The target is a DUF2922 domain-containing protein from Eubacteriales.

Target sequence: MEIKKRNLVLVFGTPVKTEETITITNPAETLSGAEIKKAMTDIIASNALGENVQPDRIVEAKYVIQQVDTVELEEA

Starting nanobody binder, numbered sequentially along the chain: EVQLLESGGGEVQPGGSLRLSCAASGFTVSDSSMHWYRQAPGKQREWVSTIIYDFIILYASSVKGRFTISRDNAKNTLYLQMSSLRAEDTAVYYCAKLEGLFSDTDYTFYWGQGTLVTVKP

Modelled complex:
């Protein structure tokens, strides 16, 4: 089994009922739920996504994982 | 006490490069979300870039591809590498630490004194 990709996906809501998504490719560590919540709270507080519409709430956070299990092929 | 000291600003021609530094004391940079903001004359302070846990890295669309945020945790220092500078990048640049551990809706920014970047027309 080999993990090929692990992405941290952060989904925020906006005041106009749309969602903003940040994807972090291959994060260096797996963060706890508390650490992720703090990071998302800091992103909202810093106004870090707000060009025209600033996210104001957390919707979800998830790891999206791709793995490959290589099957050994036997000779006949 | 929390202290932030920016340096590295100056005058530069369009297309030029500068590296800003922010020396931090009173806290550990790697344990905090760290940010760069800027304020052009007559405008509100605007967000430029954020780094959290060394791998959550965000940029304002106006600077994406031209600016790189980083930090050196051993030196407790935050950096902003700026390249392909334009006249509209002229501003005072501020390093900031966000603290909100004890508040549900209230947070505190700790700011440095700022460093001026002037891109000549």

All structures and binding effects here are computed rather than measured, and may be mistaken.

## Candidate 1

Q: Does I52F+Y53E tend to improve or spoil binding?

A: It is predicted to spoil it badly, so the starting design remains the running best. In the binder's CDR2, Ile52 rests against target Ala39 and Ile43, while Tyr53 contacts target Leu31 and Glu35 and hydrogen-bonds to the latter's backbone. The variant cannot be placed reliably. Crowding by phenylalanine and repulsion between the glutamates are both possible causes.

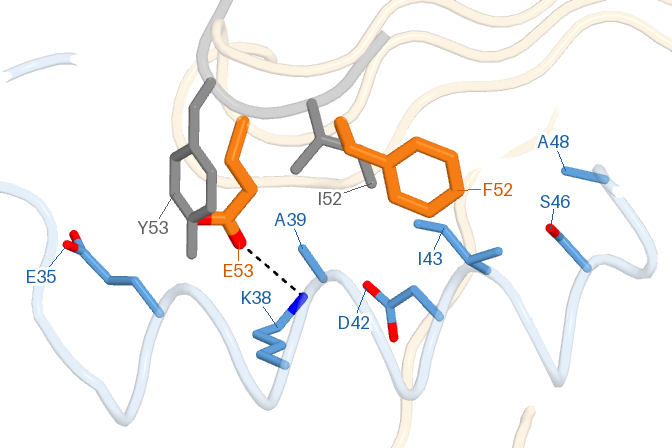
I52F+Y53E near target Glu35, Ala39 and Ile43, with old side chains gray, new ones orange and target residues blue. The close-ups each come from a single predicted structure, whose polar contacts are dashed; the text counts only contacts that most of the models share.

## Candidate 2

Q: Does I56W+L58I improve complementarity at the interface?

A: No, predicted binding worsens sharply. CDR2 originally meets a hydrophobic patch, with Ile56 against target Ile24 and Leu58 against target Ile22 and Ile43. No dependable arrangement emerges for the variant. The patch may not accommodate tryptophan's bulk, isoleucine's different branching, or both.

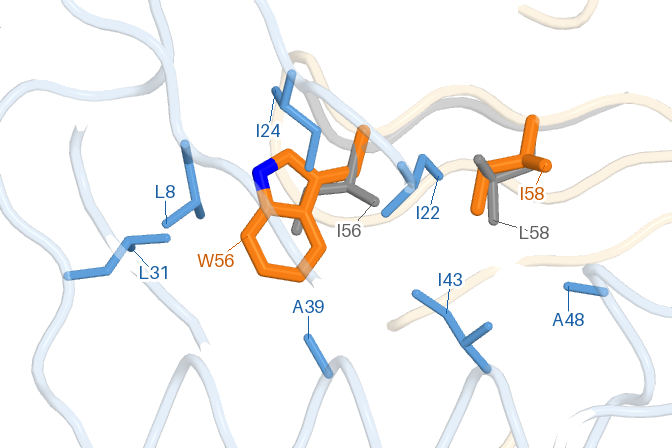
I56W+L58I beside target Ile22, Ile24 and Ile43.

## Candidate 3

Q: How does binding shift, if at all, with S33A+I56R?

A: It shifts far downward in the prediction, leaving the complex uncertain. Alanine lacks the hydroxyl through which CDR1's Ser33 hydrogen-bonds to target Asp42, and arginine brings a charge where binder Ile56 meets target Ile24. Either could be costly.

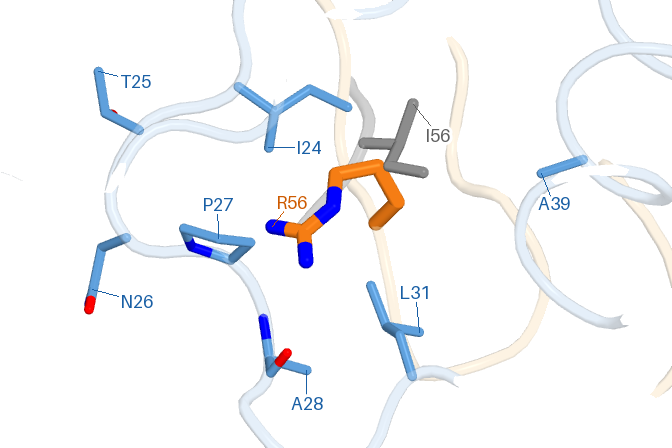
I56R near target Ile24, Pro27 and Leu31.

## Candidate 4

Q: What does F55M+I56Y do to recognition of the target?

A: Predicted recognition suffers greatly. The binder gives up the Phe55 ring, which lies against target Pro27, Ala28 and Leu31, and puts a large, partly polar ring in place of neighbouring Ile56. Tyrosine may fit poorly beside target Ile24, but the new contacts cannot be established.

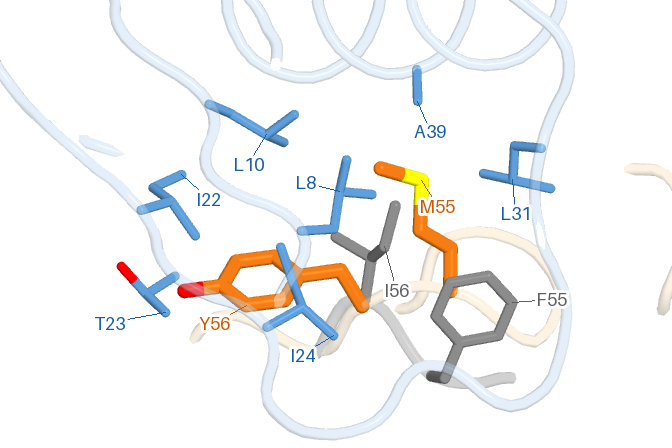
F55M+I56Y laid onto the earlier design's pose, near target Ile22, Ile24 and Leu31.

## Candidate 5

Q: Does D104P+T108I hurt binding?

A: No, predicted binding is essentially unchanged, and the pair is not kept. Neither Asp104 nor Thr108 in CDR3 engages the target consistently. Afterwards, Pro104 only grazes target Thr41 and Ile108 still has no lasting partner, which probably explains the neutral result.

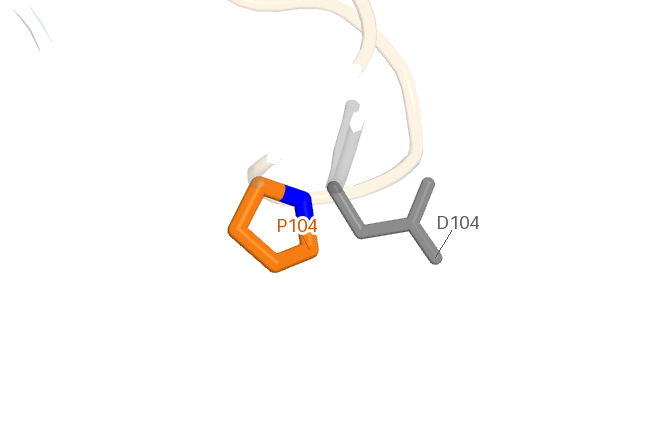
D104P, with no target residue close enough to be drawn.

## Candidate 6

Q: Does I56Y+F109Y tend to improve or spoil binding?

A: It is expected to spoil it severely, and no trustworthy complex is found. CDR3's Phe109, which lies against Ala45 and Ser46 on a target helix, gains only a hydroxyl. Suspicion falls more on I56Y, shared with candidate 4, although neither candidate isolates it.

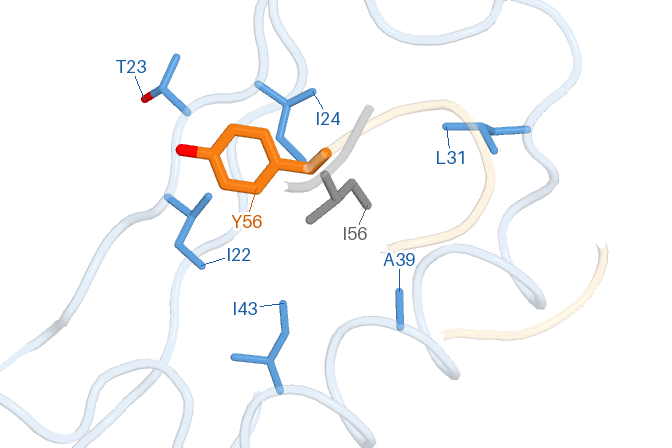
I56Y among target Ile22, Ile24, Leu31 and Ile43.

## Candidate 7

Q: Does I52L+Y53N improve the fit to the target?

A: No, modelled binding worsens. Binder Leu52 keeps the contacts with target Ala39 and Ile43, but Asn53 only brushes target Leu31 and loses Glu35, hydrogen bond included. Nearby, binder Ile56 gains target Leu31 while binder Phe55 loses target Pro27. Asparagine seems too short to do the tyrosine's job.

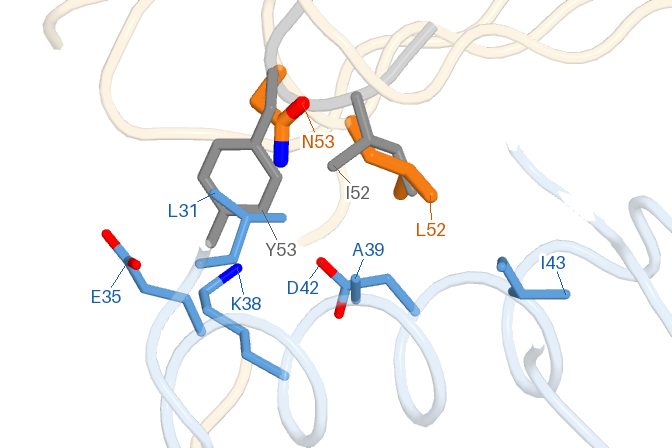
I52L+Y53N facing target Leu31, Glu35, Ala39 and Ile43.

## Candidate 8

Q: Which way, if any, does S33H+L58V move binding?

A: Predicted binding moves downward. Binder His33 preserves a hydrogen bond to target Asp42 and also reaches Lys38 and Ala39, but the shorter Val58 holds target Ile22 without Ile43. Binder Tyr53 also loses its hydrogen bond, and Phe55 its contact with target Ala28. The CDR2 losses may outweigh what histidine adds.

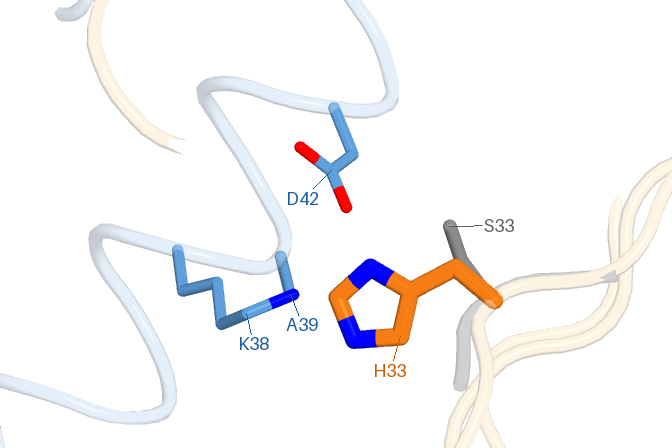
S33H beside target Lys38, Ala39 and Asp42.

## Candidate 9

Q: How does S33R+L98K affect recognition?

A: Recognition suffers heavily in the prediction, with no reliable placement of the binder. Its Ser33 and Leu98 both originally contact target Asp42, and the leucine also meets target Ala45. Positive charges might seem to suit an aspartate, but these long side chains may be hard to accommodate together.

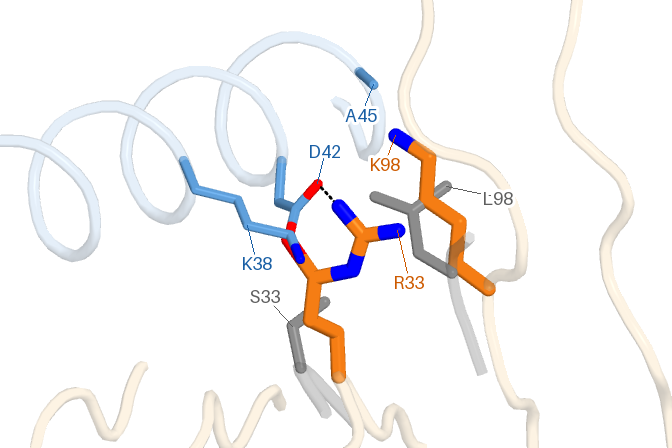
S33R+L98K around target Lys38, Asp42 and Ala45.

## Candidate 10

Q: Does S33G+I56T hurt binding?

A: Yes, it is predicted to hurt a great deal, and the bound geometry is unresolved. Glycine removes the binder side chain that hydrogen-bonds to target Asp42, while threonine offers target Ile24 less hydrophobic surface. Both residues shrink, so lost interactions are a likelier cause than crowding.

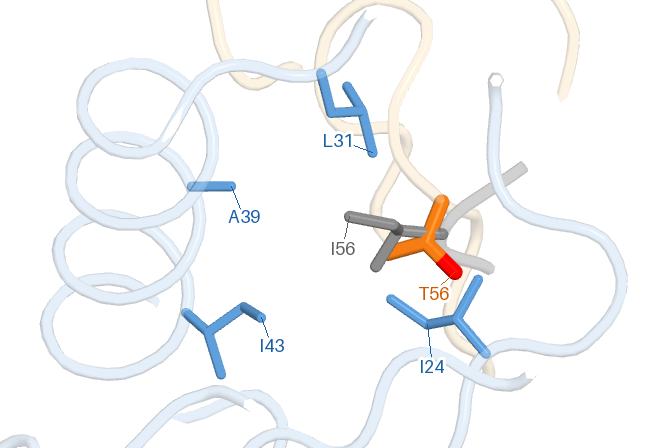
I56T near target Ile24, Leu31 and Ile43.

## Candidate 11

Q: Does Y53N+L58M tend to strengthen or weaken binding?

A: It is predicted to weaken it. Binder Met58 reaches target Ile22 and Ile43, as leucine does. Binder Asn53 again loses target Glu35 and scarcely reaches Leu31. The parallel with candidate 7 suggests that the missing tyrosine matters.

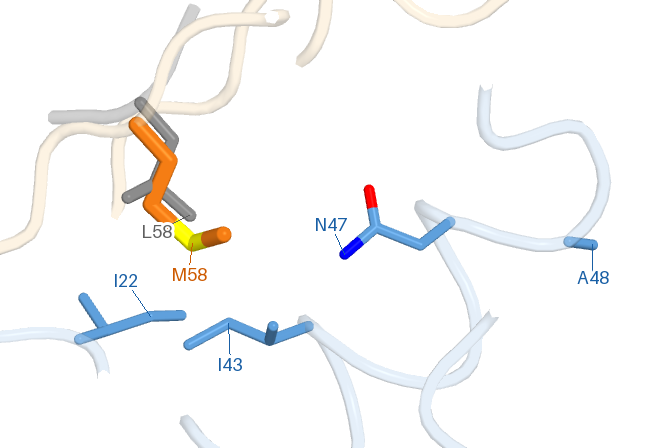
L58M beside target Ile22, Ile43 and Ala48.

## Candidate 12

Q: Does Y53T+F55E improve complementarity?

A: No, computed binding worsens. Binder Thr53 has no persistent target contact. Binder Glu55 retains target Pro27 and Ala28 and adds a hydrogen bond to the Ala28 backbone. However, both positions let go of target Leu31, a hydrophobic loss that the new bond may not repay.

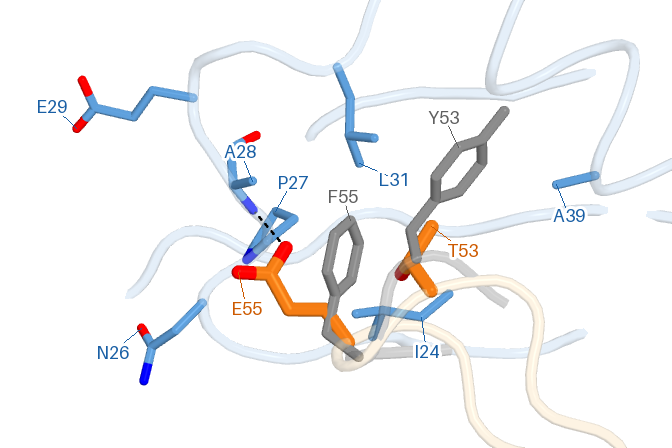
Y53T+F55E near target Pro27, Ala28 and Leu31.

## Candidate 13

Q: How does binding shift, if at all, with F55N+L98W?

A: The expected shift is downward. Binder Asn55 keeps target Pro27 and Ala28 but loses Leu31. In CDR3, Trp98 retains target Ala45 and trades Asp42 for Ser46, which binder His35 and Phe109 no longer contact. The large ring may displace those neighbours, though either substitution could be responsible for the decline.

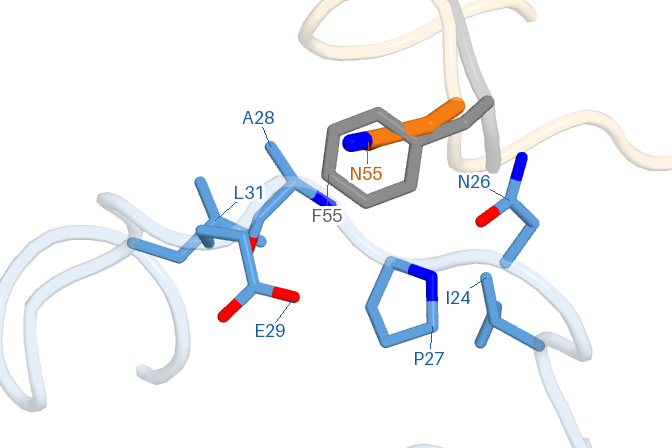
F55N beside target Pro27, Ala28 and Leu31.

## Candidate 14

Q: What is the effect of L58K+L98V on recognition?

A: Modelled recognition suffers severely, and no convincing complex emerges. Lysine puts a charge where binder Leu58 meets target Ile22 and Ile43, while valine shortens the side chain facing target Asp42 and Ala45. Burying that charge is one plausible penalty.

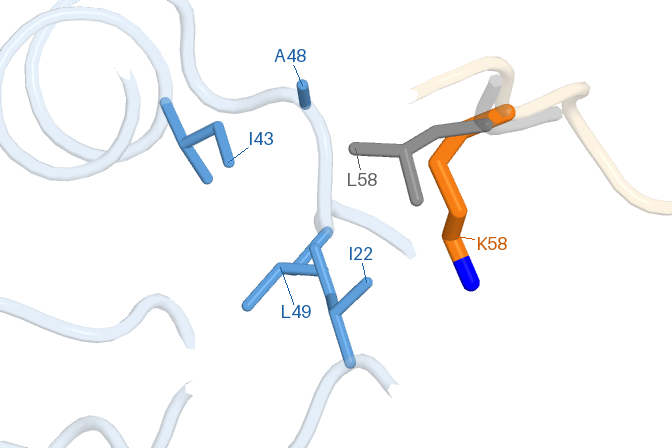
L58K near target Ile22, Ile43 and Leu49.

## Candidate 15

Q: Does F55V+T105D hurt binding?

A: No, predicted binding stays about the same, and the starting design is still the running best. Binder Val55 keeps target Leu31 but gives up Pro27 and Ala28, while CDR3 position 105 has no stable contact before or after. Binder Phe102 gains target Thr41, and binder Tyr53 loses its hydrogen bond. A small hydrophobic residue at 55 may suffice if it reaches Leu31.

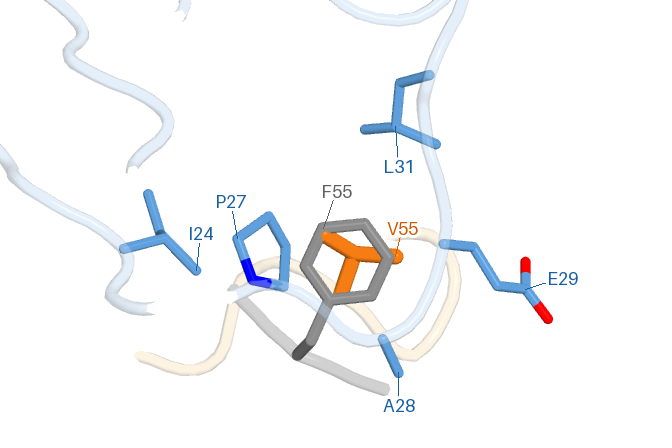
F55V near target Pro27, Ala28 and Leu31.

## Candidate 16

Q: Does F55I+F109A tend to improve or spoil binding?

A: It is predicted to improve it, and this candidate becomes the running best. Binder Ile55 holds target Leu31 and exchanges Pro27 and Ala28 for Glu29. Binder Ala109 gives up the phenylalanine's contacts with target Ala45 and Ser46.

Elsewhere in CDR3, Leu98 trades target Asp42 for Ser46, and Glu99 forms a salt bridge with target Lys38 while nearing the like-charged Asp42. Removing the ring at 109 may let the loop settle differently, but neither substitution can be credited alone.

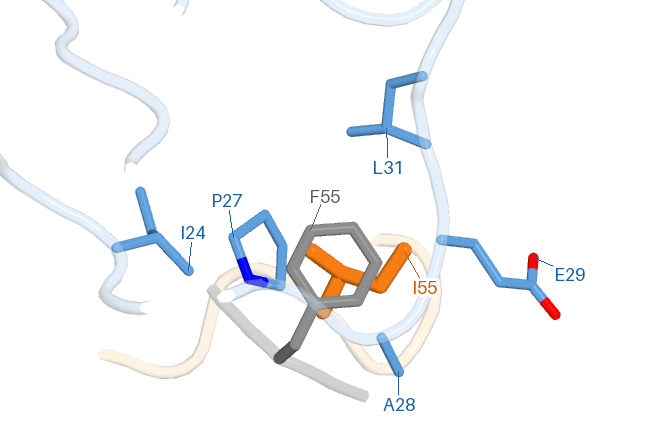
F55I beside target Pro27, Glu29 and Leu31.

## Candidate 17

Q: Does adding I52L+I56M to the running best improve complementarity?

A: No, predicted binding worsens greatly. Binder Leu52 keeps target Ile43 but loses Ala39, while Met56 reaches target Ile22 as well as Ile24. Binder Tyr53 and Ile55 lose target Leu31 and Glu29, respectively. Both replacements are hydrophobic, so CDR2's fit appears to depend on shape too.

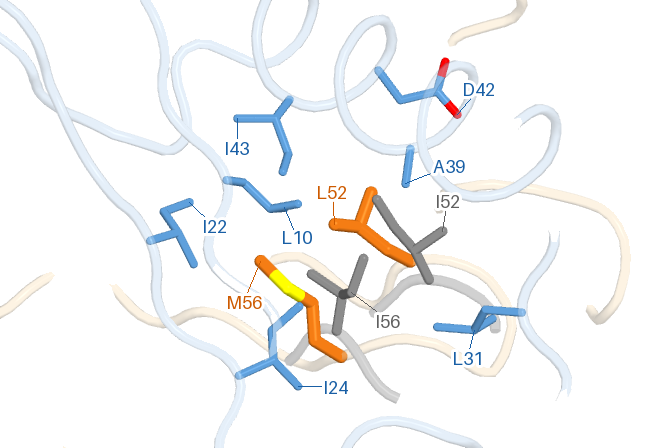
I52L+I56M among target Ile22, Ile24, Ala39 and Ile43.

## Candidate 18

Q: How does binding shift, if at all, with S103N+D104L?

A: It shifts upward in the prediction, and both substitutions join the running best. CDR3 position 103 has no lasting contact as either serine or asparagine. Leu104, unlike the aspartate it replaces, nestles against target Thr41, Ile44, Arg57 and Ile58, spanning helix and strand.

Binder Ile56 also gains target Leu31, while binder His35 loses target Ser46 and the backbone of binder Ser61 loses its hydrogen bond to target Glu51. The leucine's packing is the likeliest benefit, consistent with proline's short reach in candidate 5, although Asn103 may contribute.

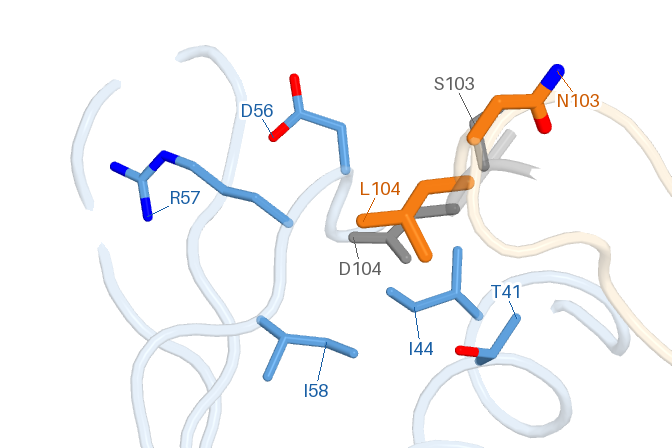
S103N+D104L near target Thr41, Ile44, Arg57 and Ile58.

## What the target wants

The overall best is candidate 18, which carries F55I+S103N+D104L+F109A. It is predicted to bind far better than the starting design, with a confidently modelled interface.

Final sequence: EVQLLESGGGEVQPGGSLRLSCAASGFTVSDSSMHWYRQAPGKQREWVSTIIYDIIILYASSVKGRFTISRDNAKNTLYLQMSSLRAEDTAVYYCAKLEGLFNLTDYTAYWGQGTLVTVKP

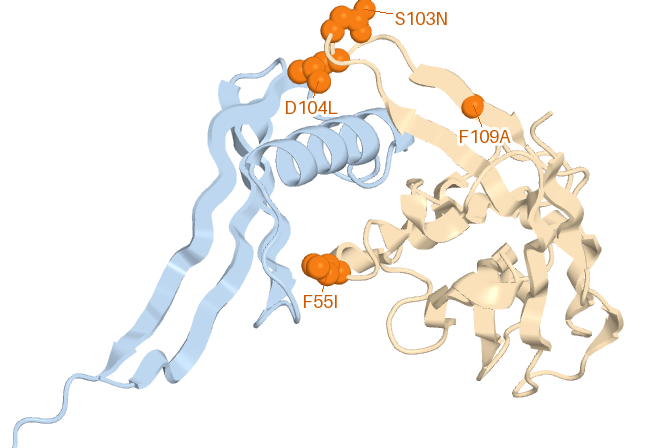
The whole final complex, with the target pale blue, the binder pale orange and the side chains that differ from the start as orange spheres.

The predictions favor a closely fitted, hydrophobic CDR2: Ile52 against target Ala39 and Ile43, Tyr53 against target Leu31 and Glu35, Ile56 against target Ile24 and Leu31, and Leu58 against target Ile22 and Ile43. Binder position 55 accepts a branched aliphatic residue that keeps hold of target Leu31.

In CDR3, they favor leucine at 98 against target Ala45 and Ser46, and leucine at 104 reaching target Ile44 and Ile58. Binder Phe102 and Tyr107 add aromatic contacts along the target helix, while a ring at 109 appears dispensable. Binder Ser33 and the Gly100 backbone hydrogen-bond to target Asp42. In the untested framework, Tyr37 and Ser61 hydrogen-bond to the target's Ser46 backbone and Glu51, respectively, and Trp47 covers target Ala48.

Because every substitution comes paired with another, lessons about single positions remain inferences. With that caution, the predictions argue against shortening binder Tyr53, placing polar or charged residues in CDR2's hydrophobic contacts, or replacing Ser33, Ile52, Leu58 or Leu98. Above all, they favor keeping binder Ile56, since every candidate that changes it is predicted to bind far worse.